# Tuning a nanobody against a Microbacterium restriction endonuclease subunit

The target is restriction endonuclease subunit R from Microbacterium, possibly just one domain of it.

Target sequence: VPQLSAASRVGARGIRLPIGQAGTELLTLLQPLLHELDLVLYEEIQGQQAPNNPSVAPALDAIAGLADERVRVLVDISMLMPALPVTYLHELRQGGVPSDLLARLENDWRDPATHDAVTALLRAGKIPPRIHTLFMNLLIRFGRSDAADLQGILPLVGAFHLKFWDLDDDGGRVSQPLHDLGSLLRGTGFTGTLTSEWGGHEWLQDDPTEMTRSHLALAGAALAEPALVEPAPAARAAL

Starting nanobody (VHH): DVQLVESGGGLVQPGGSLRLSCAASESILGADWLAWYRQGPGEQRELVAVILILGKLEYADSVKGRFTISRDNAKNMVYLLMSNLRPEDTAVYYCNRDGEEPWGQGTQVTVSS

Predicted structure:
Amino acid sequence: VPQLSAASRVGARGIRLPIGQAGTELLTLLQPLLHELDLVLYEEIQGQQAPNNPSVAPALDAIAGLADERVRVLVDISMLMPALPVTYLHELRQGGVPSDLLARLENDWRDPATHDAVTALLRAGKIPPRIHTLFMNLLIRFGRSDAADLQGILPLVGAFHLKFWDLDDDGGRVSQPLHDLGSLLRGTGFTGTLTSEWGGHEWLQDDPTEMTRSHLALAGAALAEPALVEPAPAARAAL
Amino acid sequence: DVQLVESGGGLVQPGGSLRLSCAASESILGADWLAWYRQGPGEQRELVAVILILGKLEYADSVKGRFTISRDNAKNMVYLLMSNLRPEDTAVYYCNRDGEEPWGQGTQVTVSS
């Protein structure tokens, strides 16, 4: 496969595919080549692709069944959103999202009633057209999983993307996922990579280099410290 | 630029059926969502149906139960099967990937007795 060969020649460490894209047959076929080229193939879970999701779990099982260090999972922490990015919420407000939905998005991101309200707006055809594409991130990019939901798949995980969009850390909305990840990994012997990944370019004009530098400083501190707040049992029970 | 070409529209009687097709110039495997929209005379473009990244299907309330969206990854095709058509379904129908421009030229559906 030319893409794999080119990656090896330039010193790339891995190849990334969306979770489940390859399938068991192709993954099996690729294993000898990955070993020959000293590459790792990562299948990525992100956003709302929780490990127990019926669309995700079979692909995780396939990777586990290969038992090959060269075929691993990459986890994007966009799965672990305690709240939405402040600048994203501002864009939705400016775009005309109804105030009652905005209040839910601002205060109750993880409440199942909030995601029901998002879907209801979509079905009613009432998403303001000029922010429709940005609005769709509520159905695609931002997840509601807890770090504990990753516990069972940690042996399969070889890398994390530390996704972020802005650095407004009101209420720990940027730092808490990092604290939670640090607590999850502590004592596990995890030796994979953690990479900062800025997603704010979709609605921000900030300097990507400065954003990444600032985020790495925040992430370094947060990963070293215990989680500030355990996930609330009542929130899970209310589901 | 990914190009999306709509086809399959036409004139149909109320209660009739049509199947719309959307051919993509590039692979649709990496799309975050694939959707059909429609625009009636003097109206804004509105969502009709969408396939989300986890394969979940959502439909506008006005078409639920009558329309079915589907995809064929090998052929890079998205389809909209429309049944029990009504005059209010009259519109230009557009296929779109991820909300990206440019939009195709669309395919006209006219439901008239």

The site includes a largely hydrophobic helical patch formed by target M136, L139 and I140, with the positively charged R123 and R141 nearby. Numbering runs sequentially along each chain rather than following an antibody scheme. All structures and outcomes here come from computation, not experiment. Every swap is in the binder, and each candidate is built from and compared with the best design so far.

## Candidate 1

What happens with D32Y in CDR1, plus V50W and L54T in CDR2?

The candidate is predicted to bind more weakly. Binder Y32 loses the aspartate's salt bridge to target R141 and its contact with I140. T54 gives up the leucine's packing against target Q49, S55 and V56, along with a backbone hydrogen bond. Although W50 reaches target L122 and R123, the binder shifts and loses other contacts.

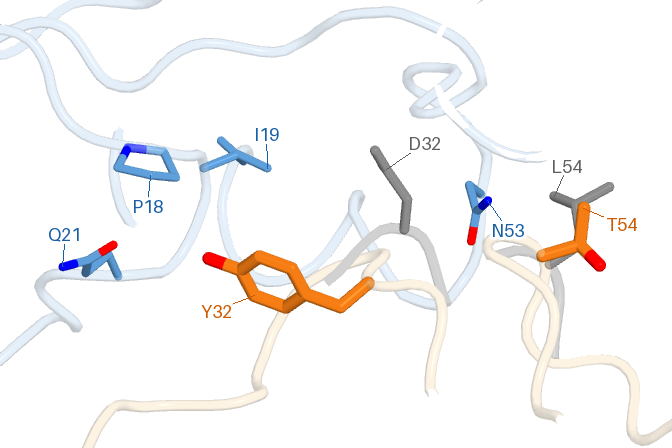
L54T and D32Y near target P18, I19, Q21 and N53, with the old binder laid onto the new pose, old side chains gray, new ones orange and target residues blue. These views use one predicted model apiece and draw its polar contacts as dashes; the text follows the consensus of the predictions, so the two can differ.

## Candidate 2

How does the design fare with I53L and L54M in CDR2 and G99P in CDR3?

Predicted affinity falls sharply. Binder I53 lay against target I140, L54 against Q49, S55 and V56, and G99 grazed T133. The candidate cannot be placed reliably, so contacts offer no explanation, though proline may restrict CDR3's backbone.

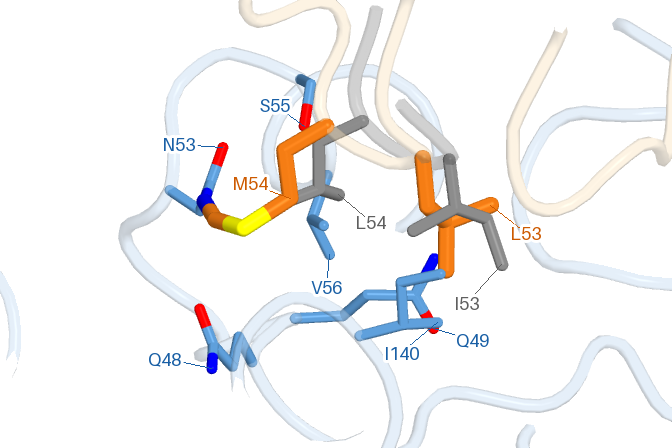
L54M and I53L with target Q48, Q49, N53, S55, V56 and I140.

## Candidate 3

What do V50W in CDR2 and D98F in CDR3 do together?

They are predicted to diminish binding greatly. Both positions previously only brushed the target. Now W50 meets target L122 and R123, and F98 covers M136, L139 and I140. However, the binder moves: its D32 loses target I140 and R141, and its W33 loses T133. The added bulk may displace existing contacts.

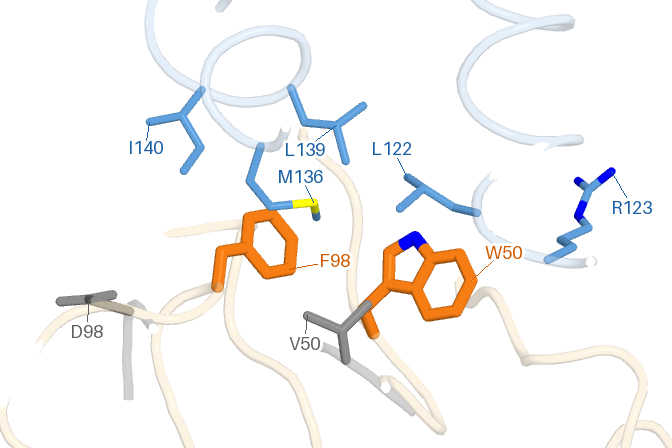
D98F and V50W with target L122, R123, M136, L139 and I140.

## Candidate 4

What follows from G30N and W33F, both in CDR1?

Predicted affinity falls. Where glycine had no steady contact, binder N30 touches target P18 and hydrogen-bonds to Q21. F33 keeps target M136 but trades T133 for I140. The smaller ring may fit less well, although the two swaps cannot be separated.

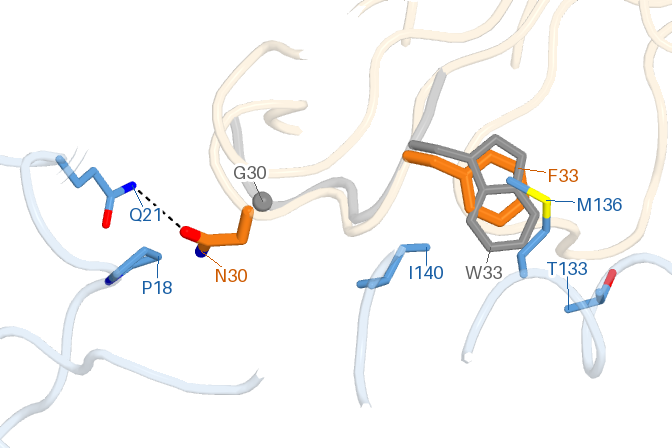
W33F and G30N with target P18, Q21, T133, M136 and I140.

## Candidate 5

Consider L29S in CDR1 with V50P and I53D in CDR2: what changes?

This candidate is predicted to bind far more weakly, and its placement is uncertain. Binder L29 and V50 made only glancing contacts, while I53 rested on target I140. A charge beside that hydrophobic residue could be costly, as could a proline within a binder strand.

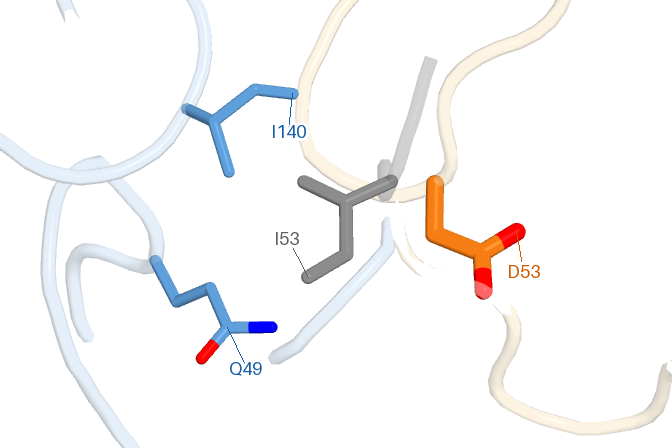
I53D near target Q49 and I140, with the variant laid onto the earlier design's pose.

## Candidate 6

What is the effect of D32E in CDR1 and G99S in CDR3?

The pair is predicted to diminish binding. Binder E32 preserves the contact with target I140 and the salt bridge to R141, while S99 turns a faint touch on target T133 into a hydrogen bond. The contacts do not explain the decline.

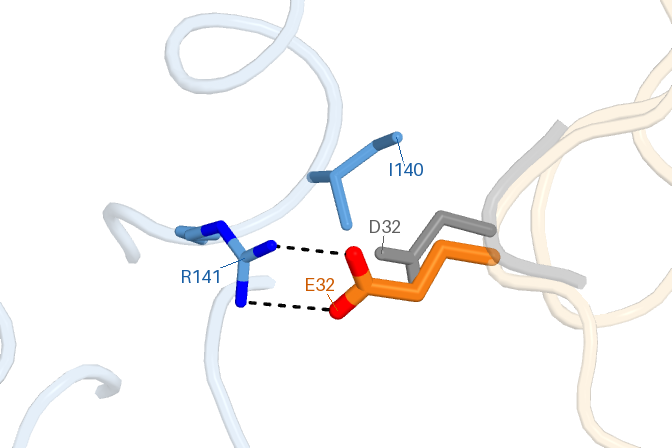
D32E with target I140 and R141.

## Candidate 7

Where do L54A in CDR2 and G99K in CDR3 leave the design?

It is predicted to bind more weakly. Binder A54 retains the backbone hydrogen bond to target S55 but is too short to reproduce leucine's packing against Q49, S55 and V56. K99 finds no lasting partner, and binder W33 trades target T133 for I140. The lost packing plausibly contributes.

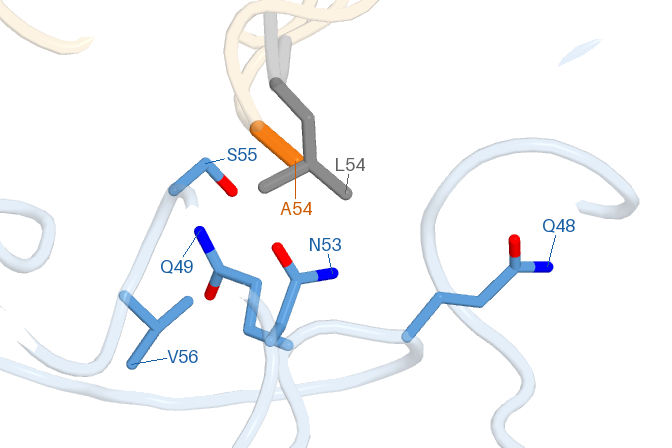
L54A with target Q48, Q49, N53, S55 and V56.

## Candidate 8

What comes of W33N in CDR1 with I53Y and E58K in CDR2?

Predicted affinity drops steeply, and no dependable pose emerges. The swaps remove the tryptophan lying on target T133 and M136, enlarge the residue beside I140, and reverse the charge that paired with R123. Any of these could be responsible.

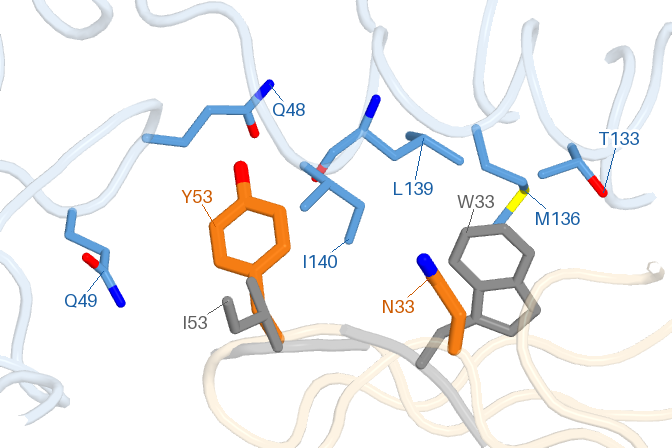
W33N and I53Y near target Q48, Q49, T133, M136, L139 and I140, with the variant laid onto the earlier design's pose.

## Candidate 9

How do G30F in CDR1 and D98G in CDR3 play out?

They are predicted to boost binding, and both carry forward into the new best design so far. Binder F30 lays its ring against target P18 and Q21, where glycine offered no side chain. Position 98 still only skims target T133, and binder I53 gains Q49. The new ring contact is a likely contributor, though it is not tested alone.

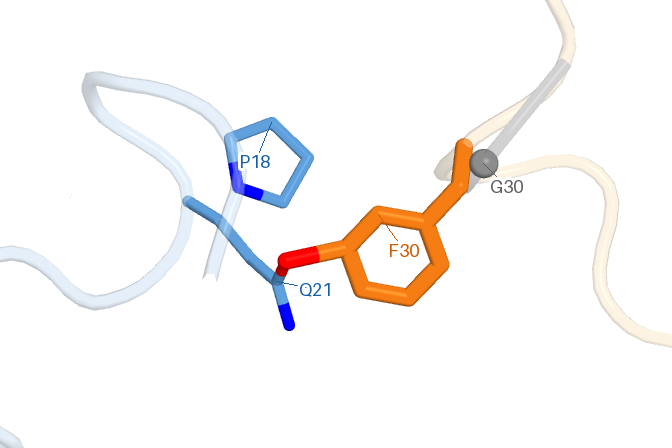
G30F with target P18 and Q21.

## Candidate 10

What results from F30L and D32M in CDR1 with L54Q in CDR2?

The candidate is predicted to bind more tightly, so all three swaps are kept. Binder L30 holds target P18 but releases Q21. M32 exchanges the R141 salt bridge for packing against target Q46 and I140. Q54 gives up leucine's packing but hydrogen-bonds to target Q48 and the backbone of L139, with a backbone bond to S55 as well.

Glutamine's amide seems suited to these polar partners, and methionine to the hydrophobic I140, but the credit belongs to the set.

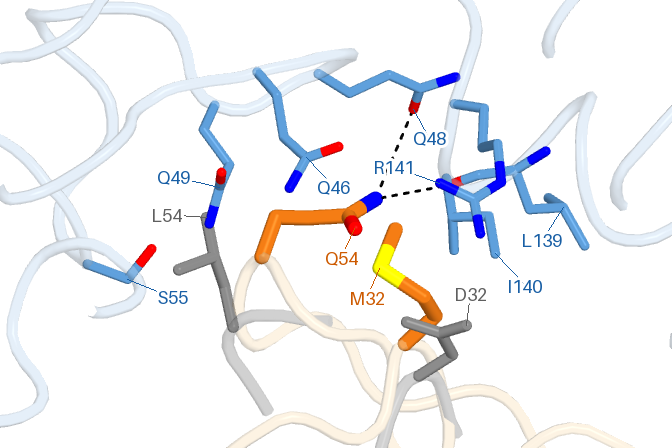
L54Q and D32M with target Q46, Q48, Q49, S55, L139, I140 and R141.

## Candidate 11

How does the design respond to L52Y and E58D, both in CDR2?

It is predicted to bind much more weakly. Binder Y52 adds target M136 to leucine's contacts with L139 and I140, and D58 keeps both L122 and the R123 salt bridge. Binder Q54 no longer packs against target Q48. Crowding by tyrosine or strain from the shorter acid is possible, but the contacts hardly account for so large a drop.

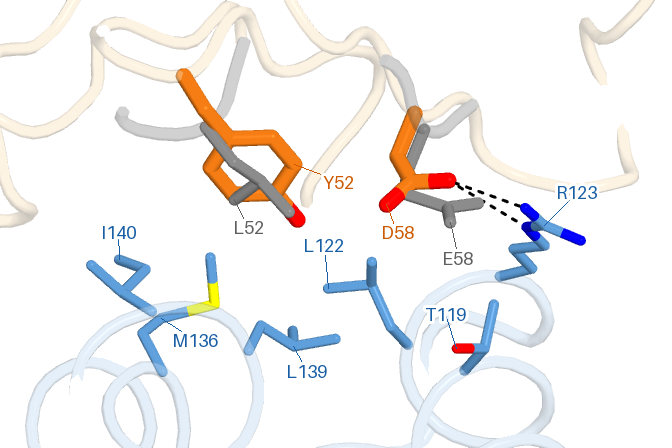
L52Y and E58D with target T119, L122, R123, M136, L139 and I140.

## Candidate 12

What about K56N and Y59R in CDR2, together with G98S in CDR3?

Predicted affinity is essentially unchanged, and the swaps are not kept. Binder N56 loses a faint contact with target T119, while R59 and S98 still only graze R123 and T133, respectively. These positions appear peripheral. Binder Q54 again loses its packing against target Q48, suggesting that this loss alone does not explain candidate 11.

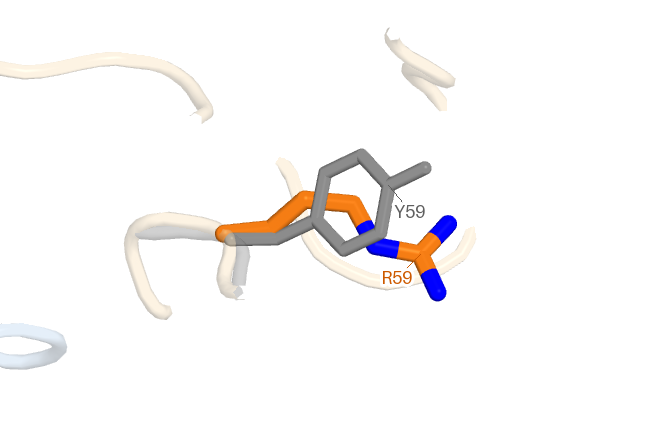
Y59R, with no target residue close enough to be drawn.

## Candidate 13

What happens when L29S in CDR1 joins E58G and Y59F in CDR2?

The combination is predicted to diminish binding severely, leaving no trustworthy pose. Binder L29 had rested on target Q21, and Y59 had brushed R123. Glycine at 58 removes the side chain that met target L122 and paired with R123. That is a plausible cause, but L29S also appears in the sharp decline of candidate 5.

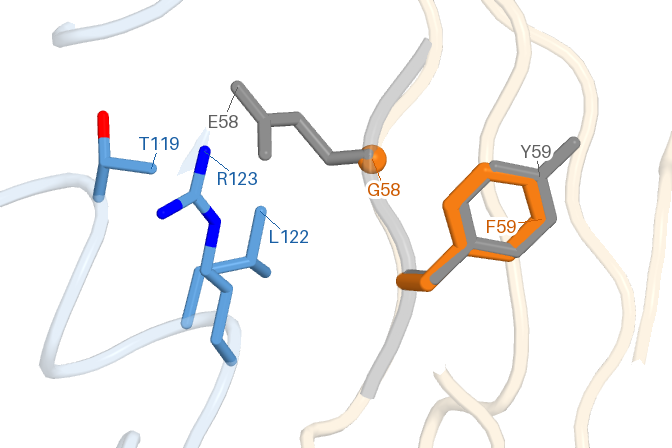
E58G and Y59F near target T119, L122 and R123, with the variant laid onto the earlier design's pose.

## Candidate 14

What is the outcome of L30F in CDR1 and G98D in CDR3?

Predicted affinity rises, making this the best design so far. Binder L30 lay against target P18 alone, whereas F30 spans A7, R16, L17 and P18. The restored D98 remains marginal at target T133, and binder I53 gains contact with I140. The broader aromatic surface probably helps, though the second swap may also matter.

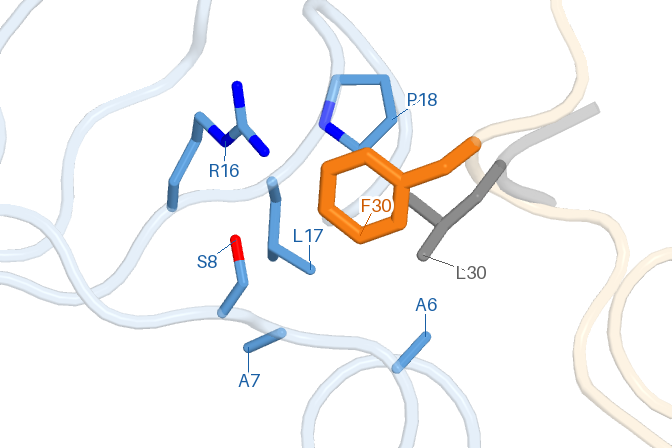
L30F with target A6, A7, S8, R16, L17 and P18.

## Candidate 15

What do L29W and F30E in CDR1 bring?

Predicted affinity holds about level, so neither swap carries forward. Binder W29 keeps target Q21 but loses A6. E30 retains target P18 and replaces the ring's wider packing with a salt bridge to R16. Charge pairing may compensate for the lost surface.

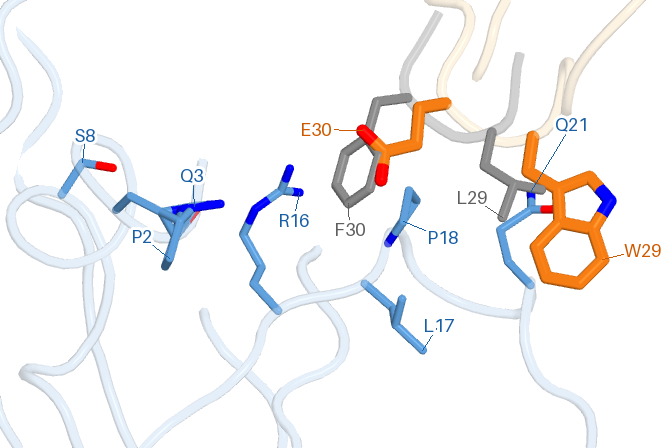
F30E and L29W with target P2, Q3, S8, R16, L17, P18 and Q21.

## What this target wants from a binder

Candidate 14 is the overall best. It differs from the start by G30F, D32M and L54Q, has a confidently modelled interface, and is predicted to bind far more tightly.

Final sequence: DVQLVESGGGLVQPGGSLRLSCAASESILFAMWLAWYRQGPGEQRELVAVILIQGKLEYADSVKGRFTISRDNAKNMVYLLMSNLRPEDTAVYYCNRDGEEPWGQGTQVTVSS

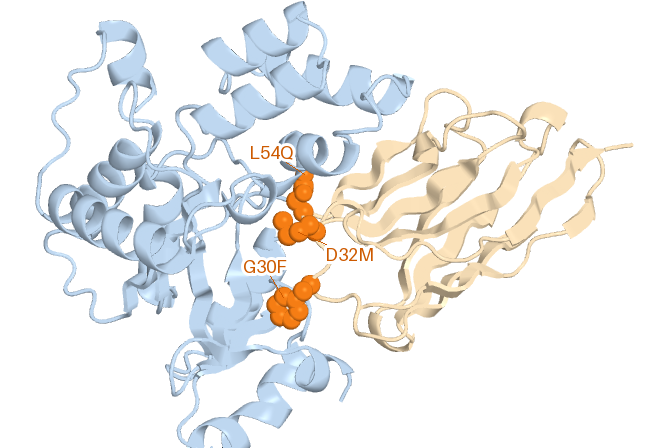
The whole final complex, with the target pale blue, the binder pale orange and side chains that differ from the start as orange spheres.

The predictions favor a hydrophobic center, with binder M32, W33, L52 and I53 gathered around target M136, L139 and I140. At binder position 30, they favor phenylalanine reaching target R16 and P18, although glutamate is comparable when paired with W29. At 54, they favor glutamine, which hydrogen-bonds to target Q48 and the L139 backbone.

Binder E58 supplies an acid for target R123, and every candidate that changes it has much lower predicted affinity. The untested framework residues Y37, L47 and D61 meet target H132, L122 and R123, respectively.

The predictions discourage tryptophan at binder position 50, serine at 29, tyrosine at 52, phenylalanine at 98, and the replacements tried for W33, I53 and G99. Because swaps always come in groups, these cautions are inferences. Extra contacts alone do not ensure tighter predicted binding, especially when they displace existing ones.